# Nanobody variants against a Blautia DUF2196 protein

The target is a DUF2196 domain-containing protein from Blautia, possibly a single domain of it. The site spans several strands and loops, plus a little helix.

Target sequence: MQNYQIRKKIHPKQSVAVLLKEDYENGNLTYGIVDEILTKTETHYRGIKVKIKPENETEEEKEIRKENPDYRLVGRVKAILPKQKVK

Starting nanobody (VHH): EVQLVESGGGVVQPGRSLRLSCAASGFLDEFSTLHWVRQAPGKGLEWIGNILYSGFTQYNPSLKSLVTISRDDSTNTLYLQMNSLRAEDTAIYYCARRSGFSPDRSPFNYESWGKGTLVTVSS

Predicted complex (target, then binder):
Amino acid sequence: MQNYQIRKKIHPKQSVAVLLKEDYENGNLTYGIVDEILTKTETHYRGIKVKIKPENETEEEKEIRKENPDYRLVGRVKAILPKQKVK
Amino acid sequence: EVQLVESGGGVVQPGRSLRLSCAASGFLDEFSTLHWVRQAPGKGLEWIGNILYSGFTQYNPSLKSLVTISRDDSTNTLYLQMNSLRAEDTAIYYCARRSGFSPDRSPFNYESWGKGTLVTVSS
Repeated sequence: MQNYQIRKKIHPKQSVAVLLKEDYENGNLTYGIVDEILTKTETHYRGIKVKIKPENETEEEKEIRKENPDYRLVGRVKAILPKQKVK
Repeated sequence: EVQLVESGGGVVQPGRSLRLSCAASGFLDEFSTLHWVRQAPGKGLEWIGNILYSGFTQYNPSLKSLVTISRDDSTNTLYLQMNSLRAEDTAIYYCARRSGFSPDRSPFNYESWGKGTLVTVSS
């Protein structure tokens, strides 16, 4: 199993790429920050379902969030973005 | 910049299999995805599937049982395996790259496209 399929590997404030339901037939990924982990089981083969705040909002999404500040997107994680740390 | 070159197209009989190749040159960052897309004569673009830098693949649900996408990291080559080909699979097949930093998530708005390779399924 990959890390994005394991609930314990996904944390709030993590950078992720998710697949939205509307994108199943085009494969586009949406990048964002995990707000809430929705999958309750330890694993899910399609990826852990999360709420995100998208990093690269469309103009339409910006307008929606303007009227609904709690607006979030829901999708299945497909990648946990690697952290680059220089210590 | 990324350059993409497809190959392996041609005329093939119905029921046969075919493997297409896409040679990628240039830098692919960890947010890029590589896609296979096709366009049948007189039709719009149809997304086939993609592969992430991690090797994770996604497929158009309508084609999932018919195609397999893979990558050889040593040659930087993307593959599309197609099985049980039908006349309706006749199309120009494109390899394309999407950057994860593009704010426009519209379908088929890719940063880089290959020139395409023609597959004709005919008896």

Each chain is numbered sequentially, without an antibody scheme, and all replacements are in the binder. Every structure and outcome here comes from a computed model of the interface, not from measurement.

## CDR3 and the target's strands

What does G100I do to the starting design?

Result: It is predicted to bind far better and is carried forward. The start has no reliable placement on the target, whereas Ile100 rests against target Leu29 and Leu81, its backbone hydrogen bonding to target Asn56. A branched hydrocarbon probably anchors the loop on these leucines as glycine cannot.

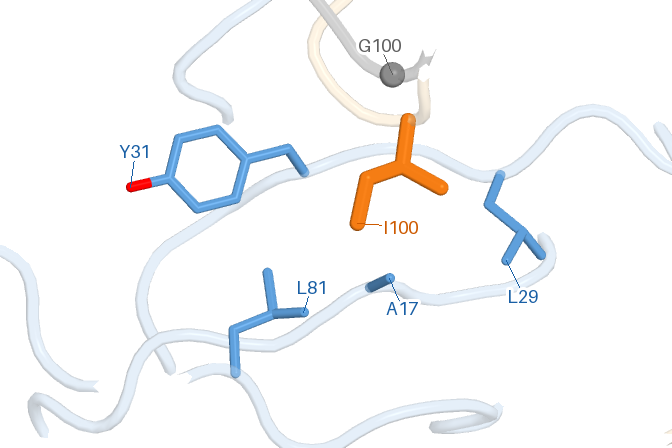
G100I near target Ala17, Leu29, Tyr31 and Leu81, with the old residue gray, the new one orange and the target's residues blue. Here and below, any dashes link polar atoms that lie close in one sampled model; the text follows the consensus of the predictions, so the two can differ.

How does R98S compare with the best design so far?

Result: It comes out far behind in the prediction. Arg98 lies against target Asn28 and hydrogen bonds to the backbone of Leu29. Serine holds no steady contact, and binder Ile100 also loses target Leu29. Serine is probably too short, and Arg98 stays.

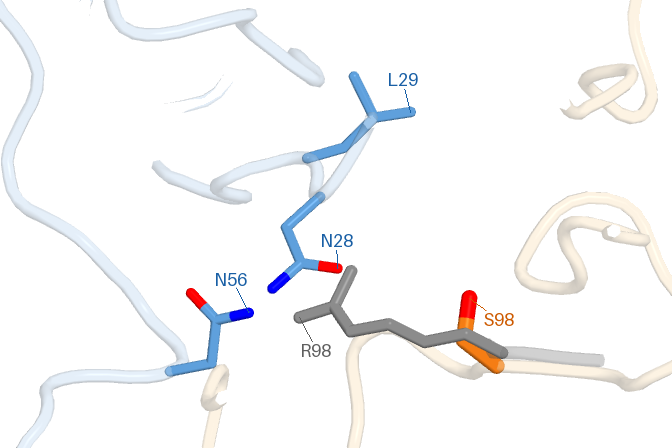
R98S beside target Asn28, Leu29 and Asn56.

What happens with I100H?

Result: This variant is expected to be a weaker binder, so Ile100 remains. Histidine meets target Tyr31 instead of the two leucines. Binder Tyr53 gains target Ala79, but binder Arg98 loses its hydrogen bond and Phe101 loses target Tyr31. The leucine patch seems to prefer an aliphatic group to a polar ring.

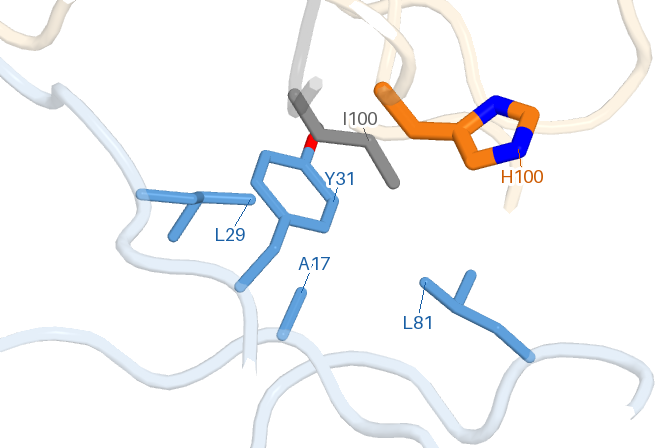
I100H among target Ala17, Leu29, Tyr31 and Leu81.

## CDR3 and the target's loops

What is the effect of R105D?

Result: The predicted loss is large, and the replacement is dropped. Arg105 forms salt bridges with target Asp23 and Glu61, touches and hydrogen bonds to Thr30, and bonds through its backbone to Asn28. With aspartate, the binder has no dependable pose, plausibly because like charges repel.

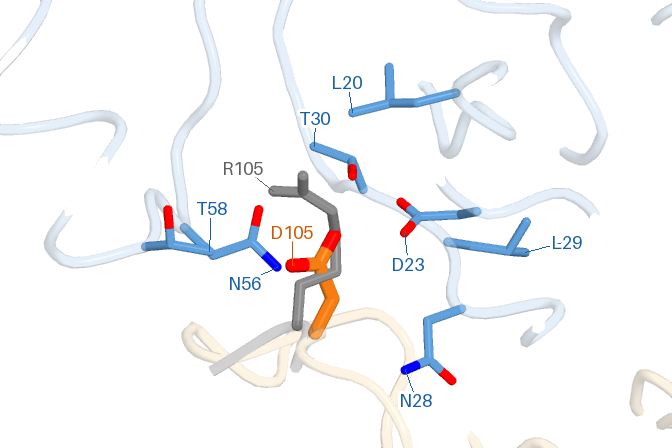
R105D laid onto the earlier design's pose, near target Asp23, Asn28, Thr30 and Asn56.

How does R105E fare?

Result: It is predicted to bind far worse and is set aside, with no trustworthy placement on the target. Glutamate reaches farther than aspartate, but would still put negative charge where arginine pairs with target Asp23 and Glu61.

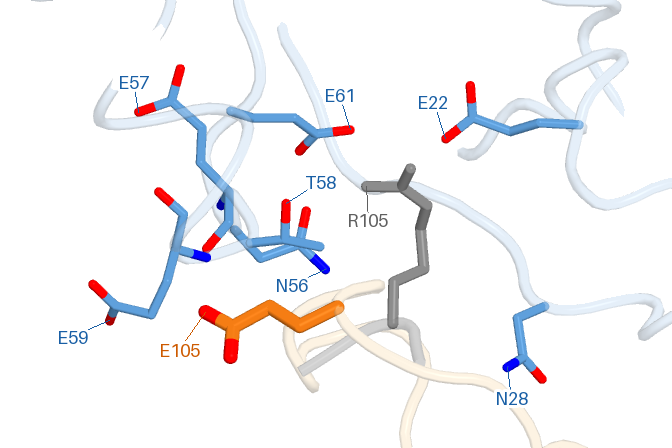
R105E laid onto the earlier design's pose, near target Glu22, Glu57, Glu59 and Glu61.

What follows from R105P?

Result: It is predicted to destabilize the complex greatly, so Arg105 stays. Proline keeps the backbone bond to target Asn28 and touches Asn56, while binder Arg98 gains a bond to Asn28. Both salt bridges and the target Thr30 contacts vanish, suggesting that merely avoiding negative charge is not enough.

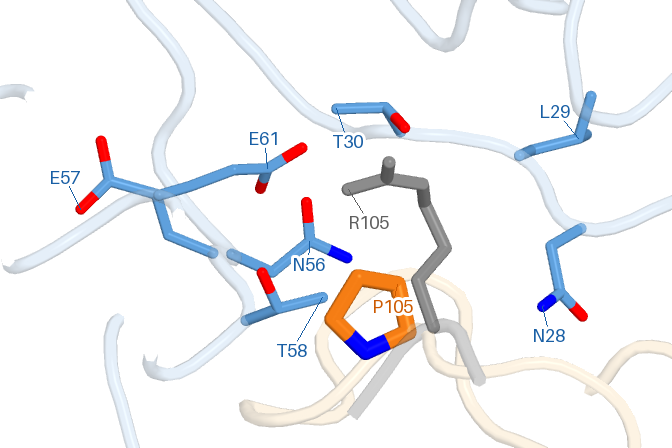
R105P with target Asn28, Thr30, Asn56 and Glu61.

What does F101W change?

Result: Predicted binding is about the same, and Phe101 is retained. Both rings touch target Tyr31, and tryptophan adds Glu55, Asn56 and Gln84, plus a backbone bond to Asn56. Binder Phe31 gains target Tyr31 and Gln84, but binder Ile100 loses target Leu81, which may offset the additions.

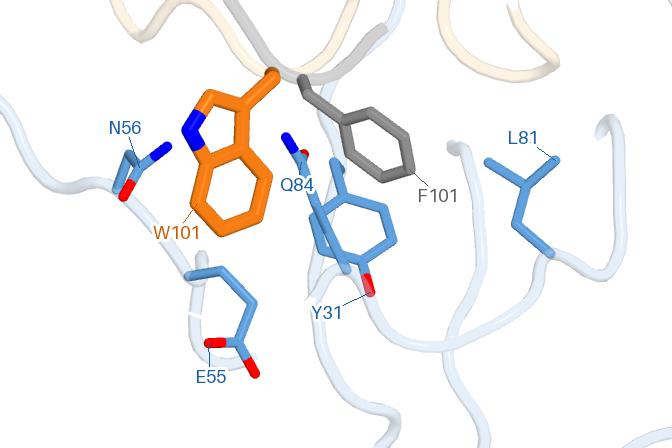
F101W beside target Tyr31, Glu55, Asn56, Leu81 and Gln84.

## Across the CDR loops

How does Q58V+P103L, spanning CDR2 and CDR3, compare?

Result: The pair comes out behind in the prediction and is not kept. Val58 trades glutamine's hydrogen bond to the target Gly27 backbone for contact with Leu19. Leu103, like proline, only grazes the target loop around Asn56. Binder Arg98 swaps its usual contacts for a hydrogen bond to target Asn28, and binder Ser106 loses its backbone bond there. Neither replacement can be blamed alone.

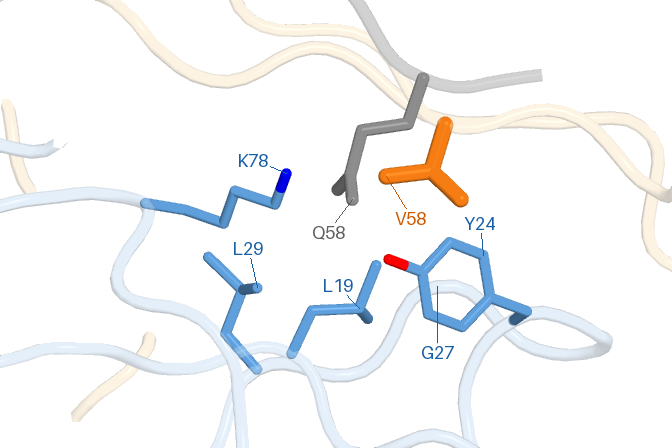
Q58V near target Leu19, Tyr24, Gly27, Leu29 and Lys78.

What does F31Y do in CDR1?

Result: The prediction is essentially unchanged, and Phe31 stays. Either ring lies against target Leu81 and Pro82, so the added hydroxyl appears to contribute little.

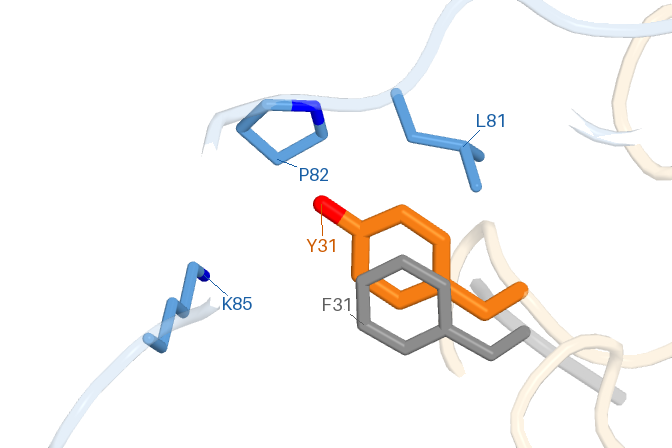
F31Y with target Leu81, Pro82 and Lys85.

What is the effect of Q58L?

Result: It is predicted to bind about equally well, and Gln58 remains. Leucine gives up the bond to target Gly27 and leans on Leu29 and Lys78, apparently an even exchange. A backbone bond to target Asn56 shifts from binder Ser102 to Phe101.

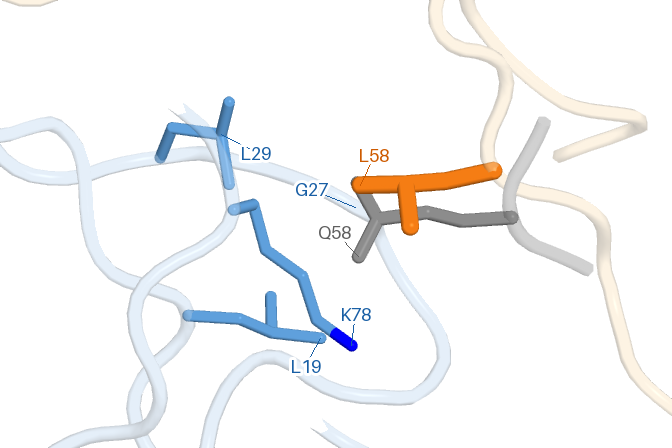
Q58L among target Leu19, Gly27, Leu29 and Lys78.

How does F56V in CDR2 fare?

Result: It brings a predicted gain and becomes the best design so far. Phenylalanine touches target Tyr4 and Lys78, while valine keeps only Tyr4. A smaller side chain may fit more comfortably, though the contacts alone do not explain the gain.

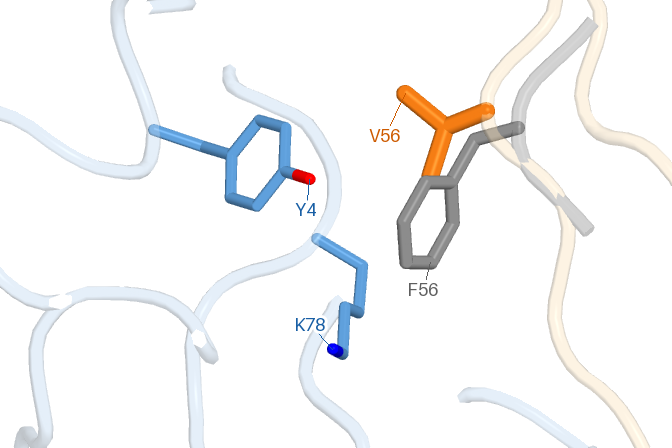
F56V beside target Tyr4 and Lys78.

What happens with S102T in CDR3?

Result: The variant comes out level in the prediction, so Ser102 stays. Serine's backbone bonds to target Asn56, whereas threonine makes no lasting contact. Binder Pro103 now touches target Asn56 and binder Arg105 gains a salt bridge to target Asp23, perhaps compensating.

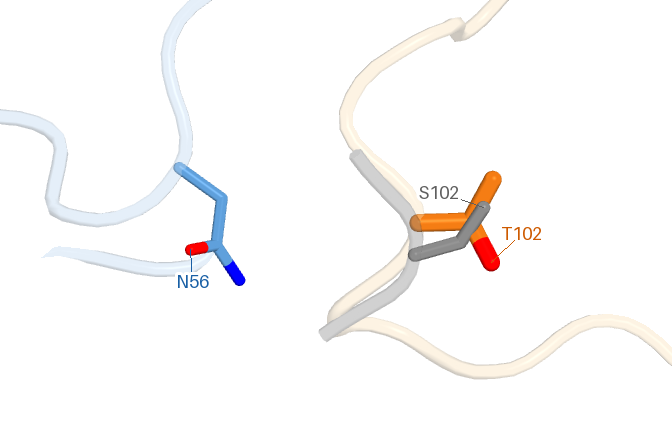
S102T next to target Asn56.

What does T33K+R105Y do across CDR1 and CDR3?

Result: The variant is expected to be a much weaker binder and is discarded. Beforehand, Thr33 just brushes target Leu29, while Arg105 touches target Thr30 and pairs with Glu61. Afterward, no reliable pose remains. Losing arginine fits the other results at 105, but lysine's share cannot be separated.

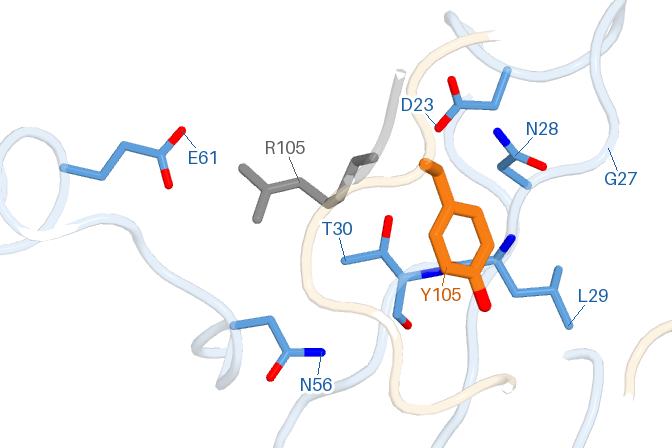
R105Y laid onto the earlier design's pose, near target Asp23, Asn28, Thr30 and Glu61.

What follows from Q58I+F101V?

Result: The pair is predicted to stabilize the complex, and both replacements are carried forward. Ile58 keeps glutamine's contact with target Lys78 but loses the Gly27 bond. Val101 keeps phenylalanine's contacts with target Tyr31 and Gln84 but loses its backbone bond to Asn56. Binder Glu30 gains target Pro82, and binder Ile100 gains target Tyr31. Improved packing nearby may be the reason, though neither replacement is tested alone.

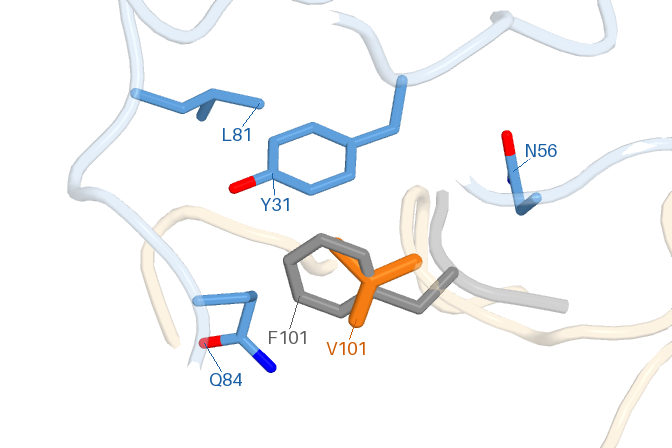
F101V among target Tyr31, Asn56, Leu81 and Gln84.

## The CDR2 side

What does Y59Q change?

Result: Predicted binding holds steady, and Tyr59 is kept. Tyrosine only skims target Tyr24, and glutamine has no persistent contact, so the position seems peripheral. Binder Trp47 loses its bond to the target Asn26 backbone without evident cost.

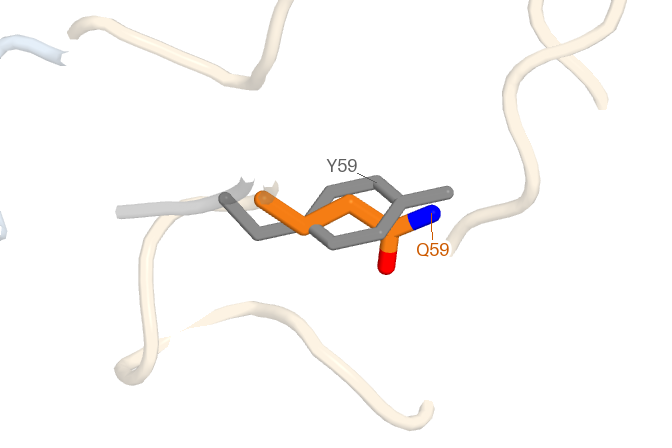
Y59Q, with no target residue close enough to be drawn.

How does V56Y compare with the best design so far?

Result: It is predicted to bind worse, so Val56 remains. Tyrosine keeps target Tyr4 and adds packing and a hydrogen bond with Lys78. However, binder Ile58 loses that lysine, and binder Arg105 loses its bond to the target Asn56 backbone. Since phenylalanine also trails valine, an aromatic ring may be too bulky here.

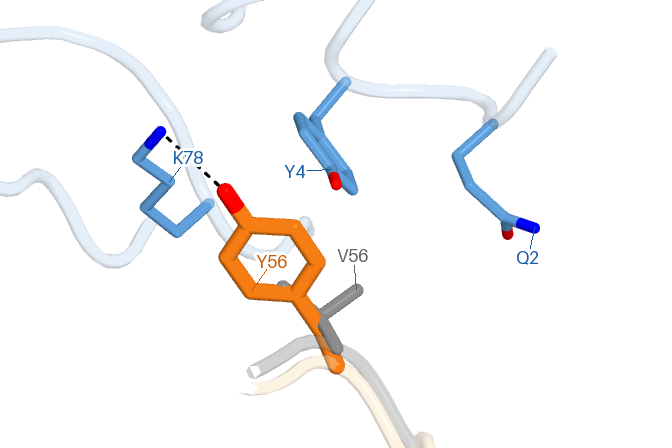
V56Y beside target Gln2, Tyr4 and Lys78.

## The whole interface

The best design overall is F56V+Q58I+G100I+F101V, which is predicted to bind far better than the start and has a confidently modelled interface.

Final sequence: EVQLVESGGGVVQPGRSLRLSCAASGFLDEFSTLHWVRQAPGKGLEWIGNILYSGVTIYNPSLKSLVTISRDDSTNTLYLQMNSLRAEDTAIYYCARRSIVSPDRSPFNYESWGKGTLVTVSS

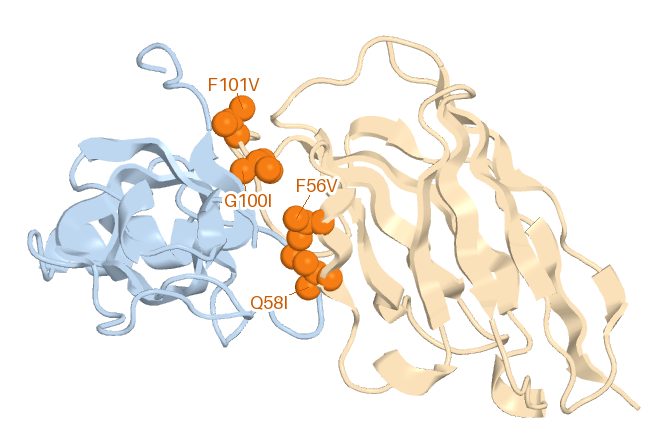
The final complex, with the target pale blue, the binder pale orange and side chains that differ from the start as orange spheres.

The predictions favor an interface carried by CDR3. Position 100 suits an aliphatic side chain, with isoleucine covering target Ala17, Leu29, Tyr31 and Leu81. Arginine is favored at 98, reaching target Asn28 and the Leu29 backbone, and at 105, pairing with target Glu61.

Around this core, they favor compact valine at binder position 56 against target Tyr4, and the combination of binder Ile58 and Val101. Either phenylalanine or tyrosine serves at binder position 31, while framework Trp47 lies along the target loop from Glu25 to Gly27. The predictions argue against glycine or histidine at 100, serine at 98, acidic residues or proline at 105, and phenylalanine or tyrosine at 56, even where the ring makes extra contacts.